Interface mutations in a minibinder against a Leptospira AraC family regulator

The target sequence, from a Leptospira AraC family transcriptional regulator, was: MNLADHSFTNAIRRFCGNLLPQTLNLDKEDSFKDVPPPDPAQNEIYLKVLRNVDFENVEFRINEFLSKKGFKDEELRLLDFAAELGLSLHQASYYLNKNLKTTFTDFMNFNRLEEAKRLIFENGKKFNLLEICYASGFNSLATFHRACRKFAKCTPKELRFEIIERKNEIRSISGYKNEI

The starting minibinder, of 70 residues, was: SRVHLSFPQAMEVMRMLQDFAEDNPGSRAGRLTADFADRAQAAMREGGRKGFRRFMNDNLLDLADRIDAL

Backbone model:
């Protein structure tokens, strides 16, 4: 065994032997405490739930959430998102469906896909598709594939190829390198 | 004794493994590491973040043991 291999396995063993001091899980909170679950038969009754909501403040908080890339939290639930917006669960669900014409799942996965595109454009082939998937906030390759199919009409490999090819086209035009 | 990597820690280790395999493509240690990384990616595809984390926690010390035995 050479010294490089021994140094490598020692690094592995250090990771395995160093437990992070996680004595408590402080961010775990019960959801749905003061808001009843949505009931399809009751959705019309809840149409008035937003009449006292400050929509400018909600839009500001959504923009802050997107700016800090809050969608990268793969364990973020609708209740957590509602809290970010200063809304109850029912208010957040209604706002997404009525005002934004989307679902929570689609809202999150669309923004995660846009981040994946940005990472691919900036880094090319430096990161593999699994790393892109994780860094964007997707919790599985299957969900990443579904988002690519739904919003981009392609696979993750095709998406990466298209983005890199487009980037190379832009550089060629700017640099005059492919001109006769 | 037991390996209890979080998902972010397991991803950091995964990057270290991929770098080692890329830097050592012709060595037995590099090939073992590349095969391990492929199996870890398969665990992610089949079982998501939890499947990947479980695979890494269950098998990472065995990888180190196998390389040390070369």
């Amino acid at each position: 065994m050479n010294l490089a291999d021994h140094s490598f396995t020692n690094a592995i063993r250090r990771f395995c032997g160093n437990l992070l001091p996680q004595t408590l899980n402080l961010d775990k909170e019960d959801s749905f405490k003061d808001v009843p679950p949505p009931d399809p038969a009751q959705n019309e009754i809840y149409l008035k739930v937003l009449r006292n909501v400050d929509f400018e403040n909600v839009e500001f908080r959504i923009n802050e959430f997107l700016s800090k890339k809050g969608f990268k939290d793969e364990e973020l639930r609708l209740l957590d998102f509602a809290a970010e917006l200063g809304l109850s669960l029912h208010q957040a669900s209604y706002y997404l469906n009525k005002n934004l014409k989307t679902t929570f799942t689609d809202f999150m996965n669309f923004n995660r896909l846009e981040e994946a595109k940005r990472l691919i454009f900036e880094n090319g082939k430096k990161f593999n598709l699994l790393e892109i998937c994780y860094a964007s906030g997707f919790n599985s390759l299957a969900t990443f594939h579904r988002a690519c199919r739904k919003f981009a009409k392609c696979t993750p490999k095709e998406l990466r190829f298209e983005i890199i090819e487009r980037k190379n086209e832009i550089r060629s035009i700017s640099g005059y390198k492919n001109e006769i | 004794s037991r390996v209890h990597l979080s998902f972010p820690q397991a991803m950091e280790v995964m990057r270290m493994l991929q770098d080692f395999a890329e830097d050592n493509p012709g060595s037995r240690a590099g090939r073992l590491t590349a095969d391990f990384a492929d199996r870890a990616q398969a665990a992610m595809r089949e079982g998501g973040r939890k499947g990947f984390r479980r695979f890494m926690n269950d098998n990472l010390l065995d990888l180190a043991d196998r390389i040390d035995a070369l």

The target site included an N-terminal helix bearing Phe8, Ile12, Arg13 and Phe15, and a stretch of loops and helices from Glu122 to Phe138. Both mixed nonpolar and charged side chains. All structures and binding outcomes here were computed, and none was tested experimentally. Each variant was compared with the working design, the best so far, beginning with a starting sequence that had no reliable pose on the target. All mutations were in the binder.

The first variant combined p.His4Tyr, p.Leu60Phe and p.Asp68Leu, and predicted binding was reduced. It enlarged a residue in helix 3 and made two loop positions more hydrophobic. Neither sequence docked convincingly, so contacts could not explain the loss.

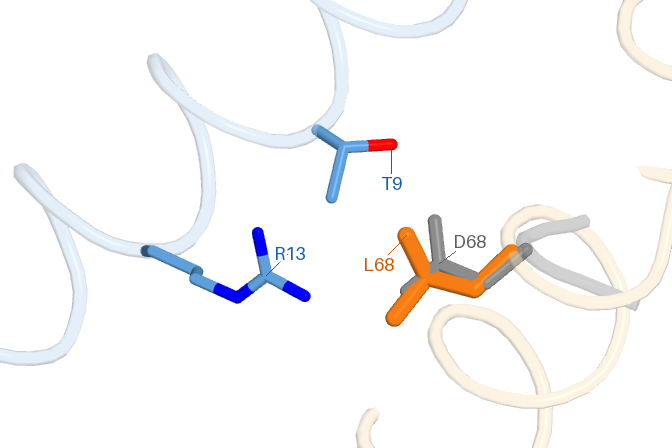
The p.Asp68Leu mutation near target Thr9 and Arg13, with the old binder laid onto the new pose; in close-ups the old side chain is gray, the new one orange and target residues blue. The close-ups each come from a single predicted structure, whose polar contacts are dashed; only those that persist from model to model count as bonds in the text.

With p.Phe7Thr and p.Phe20Tyr, predicted binding was essentially unchanged. Helix 1 lost one aromatic ring and gained a hydroxyl on another, but the pose remained uncertain and revealed little about either position.

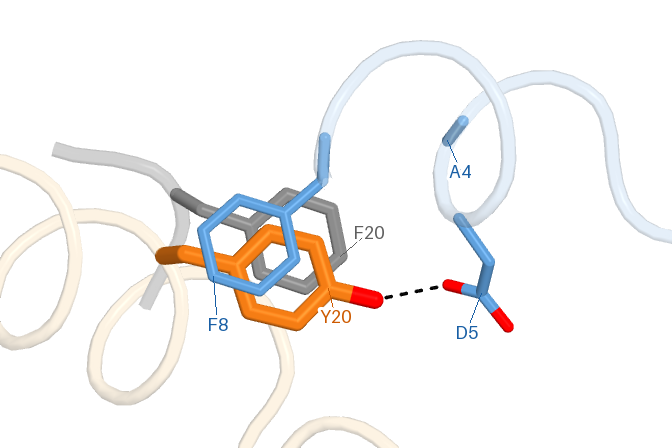
The p.Phe20Tyr mutation with target Ala4, Asp5 and Phe8.

Together, p.Met14Phe, p.Gln18Ile and p.Gln41Arg gave a predicted gain. A defined pose appeared, in which Phe14 and Ile18 of helix 1 lay against target Phe127, with Phe14 also meeting target Glu131. From helix 2, Arg41 formed a salt bridge with that glutamate and a hydrogen bond to the backbone of target Lys126. Covering an aromatic ring while pairing a nearby charge plausibly anchored the binder, although the individual contributions were not separated. This variant became the working design.

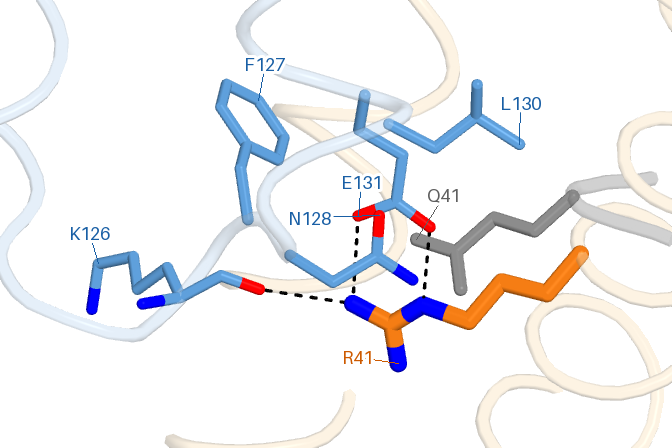
The p.Gln41Arg mutation with target Lys126, Phe127, Asn128, Leu130 and Glu131.

The p.Leu63Ile mutation in helix 3 made no appreciable difference to predicted binding and was not kept. Leu63 had only grazed target Ile12, and isoleucine made no persistent contact, as suited a peripheral position.

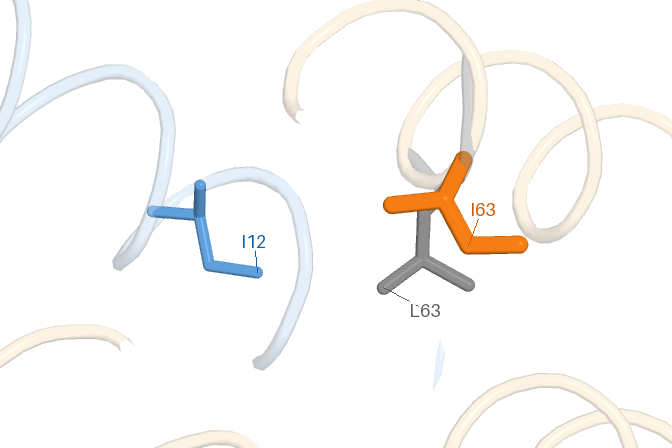
The p.Leu63Ile mutation with target Ile12.

Combining p.Val13Leu, p.Leu60Phe and p.Asp68Leu produced a large predicted loss. Val13 had rested on target Phe15, and Leu60 on target Ile12 and Cys16, while Asp68 had hydrogen-bonded to target Thr9 and paired with Arg13. The variant had no dependable pose. Larger side chains may have crowded the helical surface, but no single mutation could be blamed.

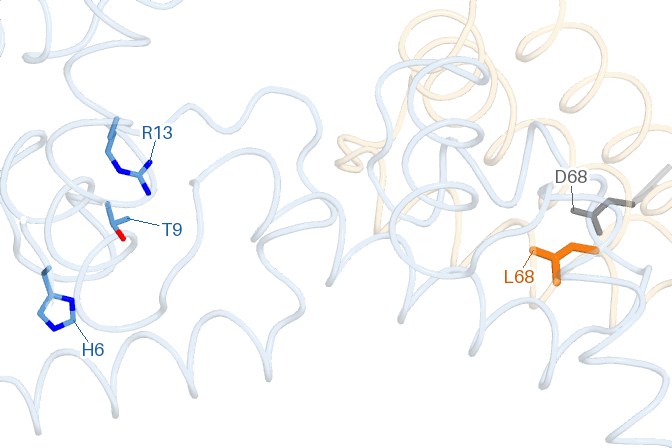
The p.Asp68Leu mutation with target His6, Thr9 and Arg13.

On its own, p.Phe14Ile was disfavored by the calculation. The ring had lain against target Phe127 and Glu131, and without it the pose became uncertain. Hydrophobicity alone was apparently insufficient, perhaps because a short, branched side chain could not cover the same surface.

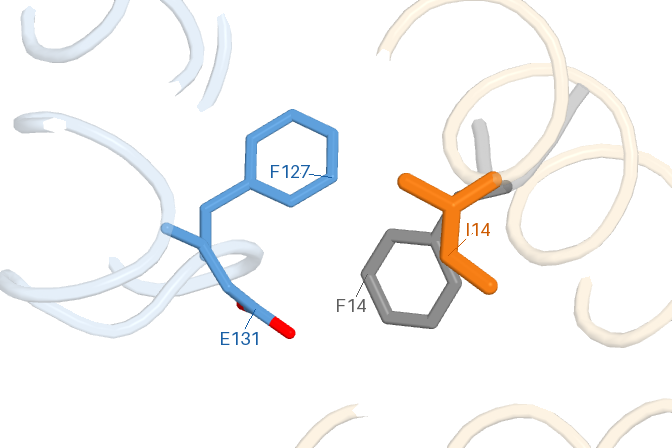
The p.Phe14Ile mutation with target Phe127 and Glu131.

The p.Met11His variant was predicted to bind worse. Met11, in helix 1, had made only glancing contact with target Glu131 and Ala135, yet histidine left the binder without a settled pose. A stiffer, more polar side chain may have fitted poorly, though such light contacts did not establish a cause.

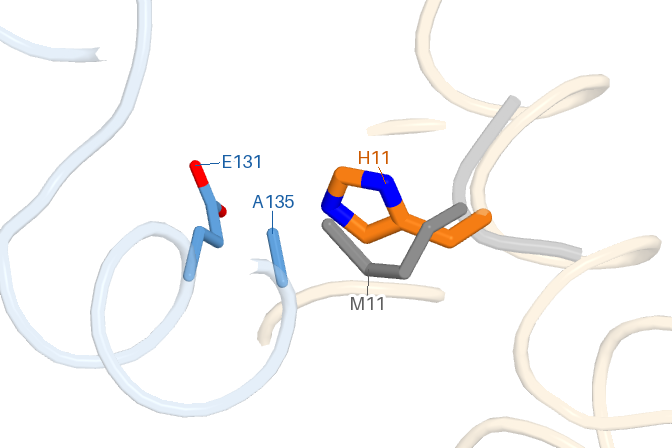
The p.Met11His mutation with target Glu131 and Ala135.

For p.Phe14Tyr with p.Arg15His, predicted binding was reduced. Both original residues had contacted target Phe127, and Arg15 had also hydrogen-bonded to target Asn123. No reliable pose remained. Either a hydroxyl in a packed region or the shorter reach of histidine could have been responsible.

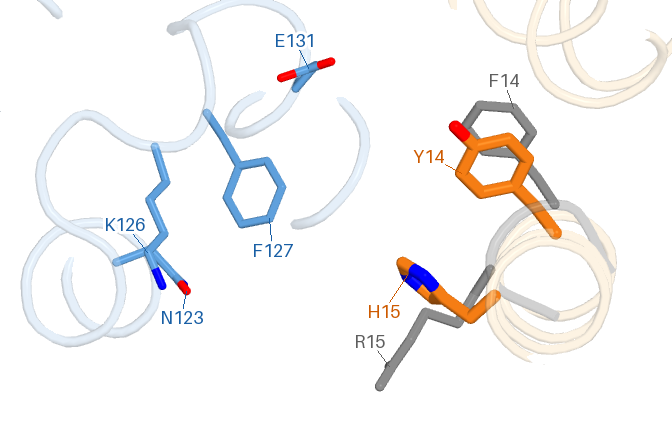
The p.Arg15His and p.Phe14Tyr mutations with target Asn123, Lys126, Phe127 and Glu131.

The p.Ala37Ile mutation was predicted to stabilize the complex and entered the working design. Neither side chain at this helix 2 position made lasting contact with the target, and the only addition was between binder Asp68 and target Met1. Better packing within the binder was possible, but the interface did not explain the gain.

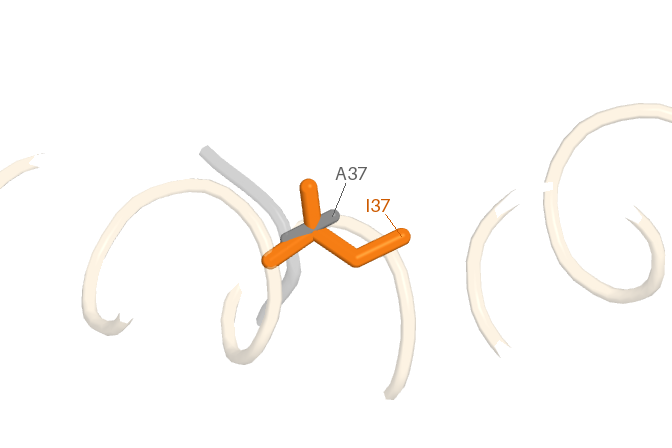
The p.Ala37Ile mutation, with no target residue close enough to be drawn.

Pairing p.Met16Phe with p.Asp65Tyr led to a predicted loss. Met16 had spread across target Phe8, Ala11, Ile12 and Phe15. Phenylalanine no longer reached Phe15, and neighboring binder Leu17 lost contact with target Ile12. In helix 3, Tyr65 merely brushed target Arg13, with which aspartate had formed a salt bridge. Altered packing and the missing charge pair were both credible causes.

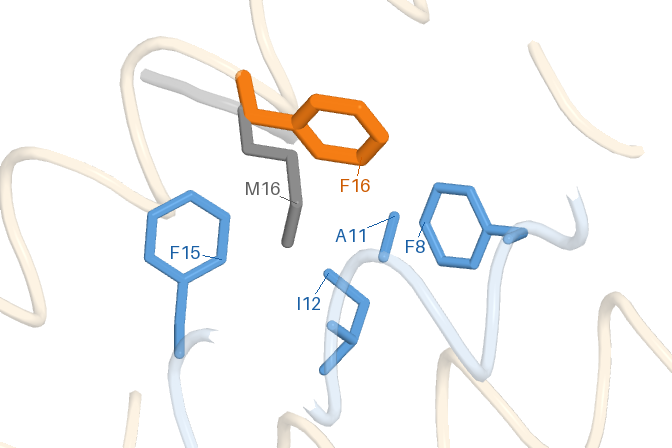
The p.Met16Phe mutation with target Phe8, Ala11, Ile12 and Phe15.

Predicted binding was improved by p.Glu12Lys and p.Ala64Leu, and both were carried forward. Each kept its predecessor's partners: Lys12 lay on target Phe15, and Leu64 on target Thr9, Ile12 and Arg13. Leucine may have filled this space more fully, and lysine may have suited an aromatic neighbor better than glutamate did. Nearby, binder Gln9 gained contact with target Phe15 as Met16 lost it.

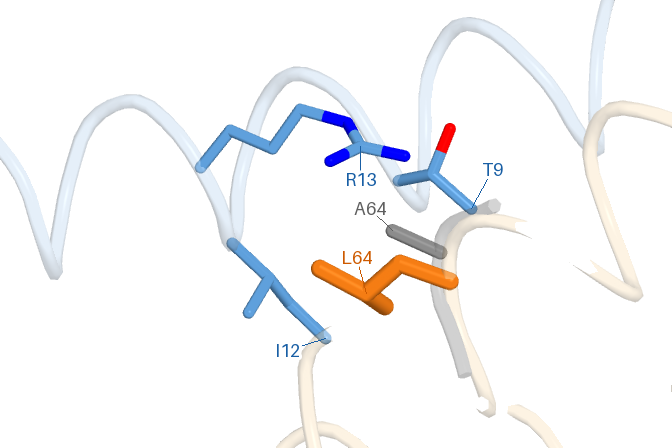
The p.Ala64Leu mutation with target Thr9, Ile12 and Arg13.

The single mutation p.Glu22Met was strongly disfavored by the calculation. Glu22, in helix 1, had lain against target Lys126 and formed a salt bridge with it. Methionine offered similar length without charge, and the pose became unreliable, suggesting that this lysine needed ample negative charge around it.

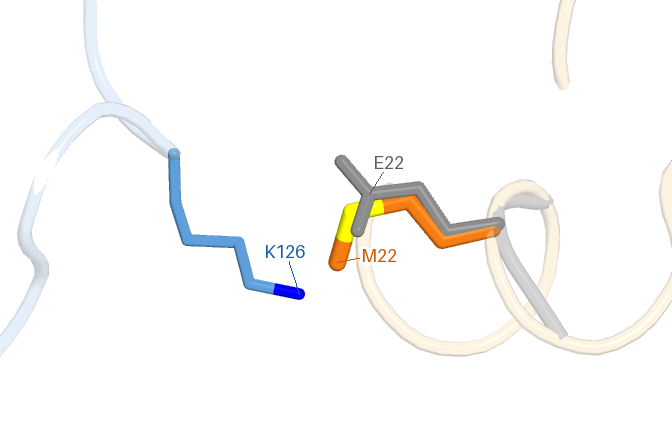
The p.Glu22Met mutation with target Lys126, the variant laid onto the earlier pose.

A variant carrying p.Asp19Arg and p.Phe20Val was predicted to bind far worse. Asp19 had also paired with target Lys126, whereas arginine made no stable contact, and binder Arg15 lost its packing against that lysine. Val20 still met target Phe8, albeit with a smaller side chain. Charge reversal was the likelier cause, but it was not tested alone.

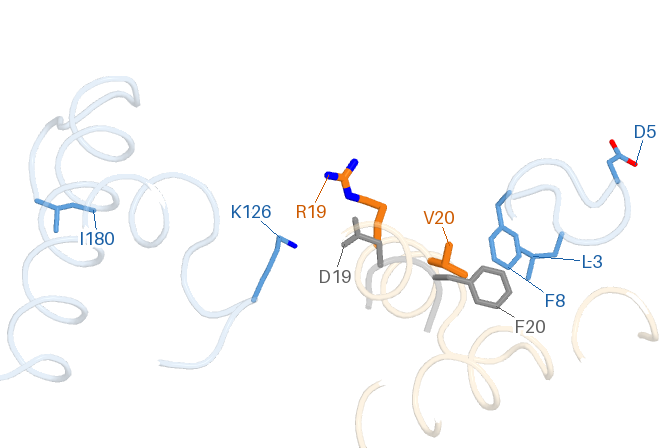
The p.Phe20Val and p.Asp19Arg mutations with target Leu3, Asp5, Phe8, Lys126 and Ile180.

The p.Arg15Asp mutation left predicted binding about the same and was not retained. Arg15 had hydrogen-bonded to target Asn123 while sitting close to the like charge of Lys126. Aspartate gave up that bond, stayed against target Phe127 and formed a salt bridge with Lys126, but binder Glu22 lost its own. The new acid thus appeared to replace an existing partner, with no net benefit.

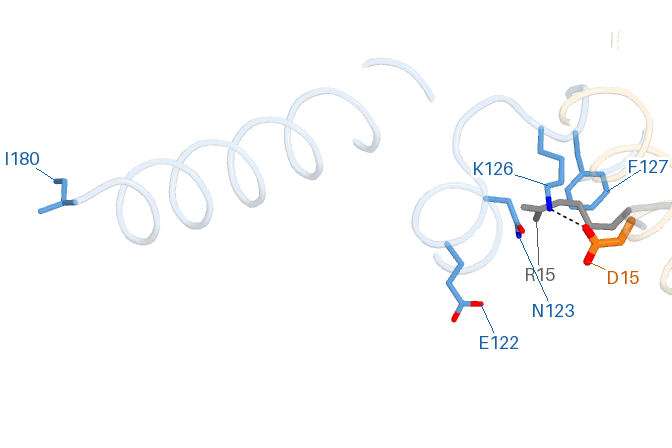
The p.Arg15Asp mutation with target Glu122, Asn123, Lys126, Phe127 and Ile180.

With p.Val3Tyr, p.Met16Val and p.Leu64Thr, the calculation showed no clear change, and the working design stood. Tyr3 kept the loop's contact with target Cys16, and Val16 held target Ile12 while exchanging Ala11 for Phe8. Thr64 still met target Thr9 and Ile12, and made a backbone hydrogen bond with Arg13. These positions seemed tolerant, although opposing effects could have cancelled.

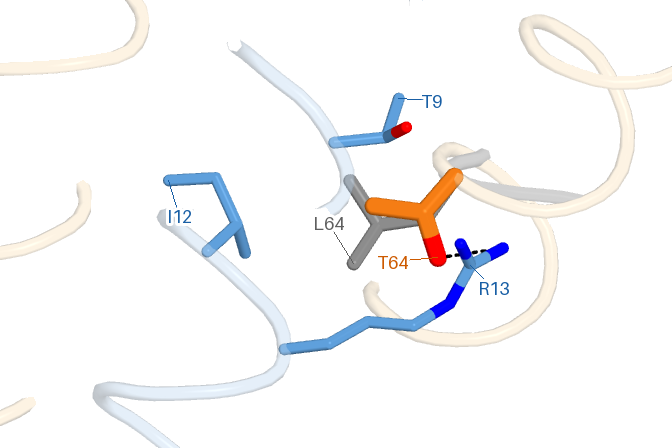
The p.Leu64Thr mutation with target Thr9, Ile12 and Arg13.

The combination of p.Pro8Asn and p.Asp68Gly was favored by the calculation and became the working design. Pro8 had made no steady contact, and Asn8 only skimmed target Lys72. Glycine surrendered the hydrogen bonds of Asp68 to target His6 and Thr9, and its salt bridge with Arg13. The pose shifted, with binder Lys50 pairing with target Glu75, Val3 moving from target Cys16 to Leu20, and Ala69 making a backbone hydrogen bond with target Arg13. Greater backbone freedom may have allowed this rearrangement. The Asp68 bonds were evidently dispensable here, so their removal need not have caused the earlier losses involving p.Asp68Leu.

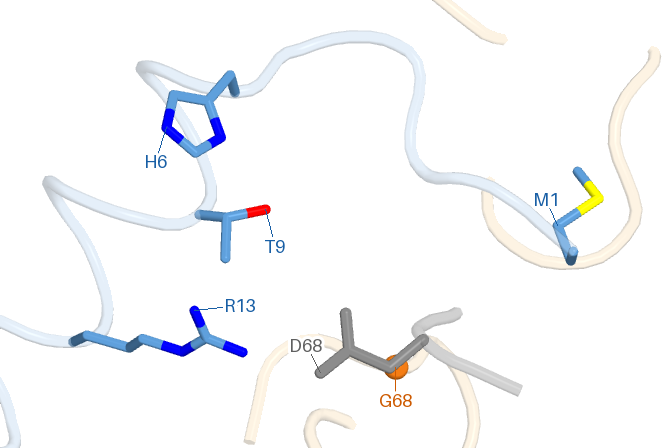
The p.Asp68Gly mutation with target Met1, His6, Thr9 and Arg13.

Predicted binding was largely unaffected by p.Asn24Asp, p.Arg53Glu and p.Leu70His, which were not adopted. In the loops, Asp24 brought a like charge near target Asp5, and His70 lacked the backbone hydrogen bond of Leu70 with target Arg13. Position 53 remained out of contact. Binder Val13, Leu17 and Leu60 gained packing on target Ile12, perhaps offsetting these changes and the loss of the Lys50 salt bridge.

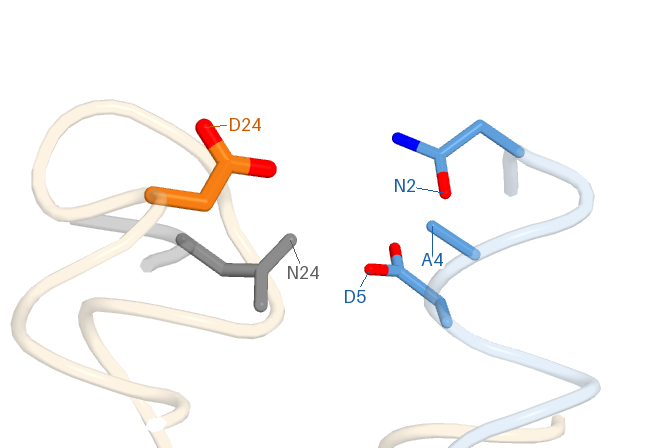
The p.Asn24Asp mutation with target Asn2, Ala4 and Asp5.

The mutations p.Asn8Asp and p.Met44Lys were predicted to destabilize the complex severely, and no credible pose survived. Met44, in helix 2, had nestled against target Leu130, Glu131 and Tyr134, whereas Asn8 had scarcely reached the target. Placing a charge in the largely nonpolar surroundings of Met44 was the more plausible cause, despite the nearby glutamate, though Asp8 could not be excluded.

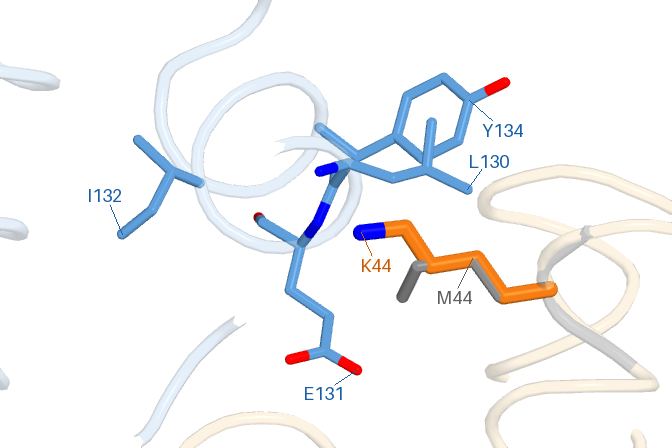
The p.Met44Lys mutation with target Leu130, Glu131, Ile132 and Tyr134, the variant laid onto the earlier pose.

The best design overall carried p.Pro8Asn, p.Glu12Lys, p.Met14Phe, p.Gln18Ile, p.Ala37Ile, p.Gln41Arg, p.Ala64Leu and p.Asp68Gly. It had a confidently modelled interface and was predicted to bind far better than the starting design.

Its sequence was: SRVHLSFNQAMKVFRMLIDFAEDNPGSRAGRLTADFIDRARAAMREGGRKGFRRFMNDNLLDLLDRIGAL

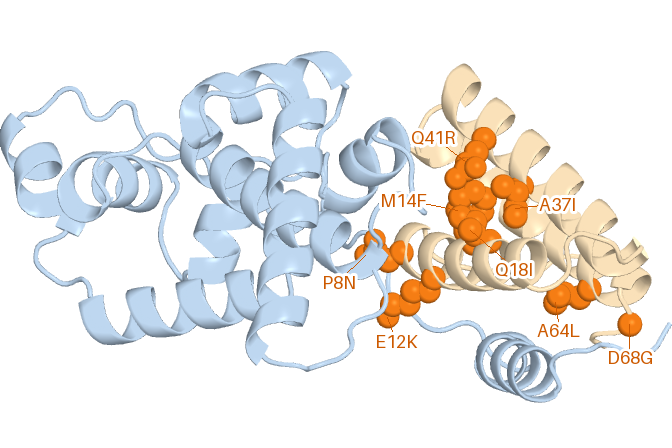
The final complex, with the target pale blue, the binder pale orange and side chains differing from the start shown as orange spheres.

The predictions favored a binder that covered target Phe127 and the adjoining helix with nonpolar side chains: phenylalanine at 14, isoleucine at 18, and methionine at 11 and 44. Complementary charges bordered this patch, with binder Asp19 and Glu22 facing target Lys126, and Arg41 facing target Glu131. Binder Arg49 and Lys50 also paired with target Glu74 and Glu75, though neither was mutated. On the target's N-terminal helix, Phe8, Ile12 and Phe15 were met by hydrophobic binder residues 13, 16, 17, 20 and 64, while a loop containing Gly68 lay by target Arg13.

The clearest changes to avoid, according to the calculations, were isoleucine at 14, histidine at 11 and methionine in place of the acid at 22. Evidence from combined mutations also argued, less directly, against a positive charge at 19 or 44 and against bulkier side chains at 13, 16 and 60.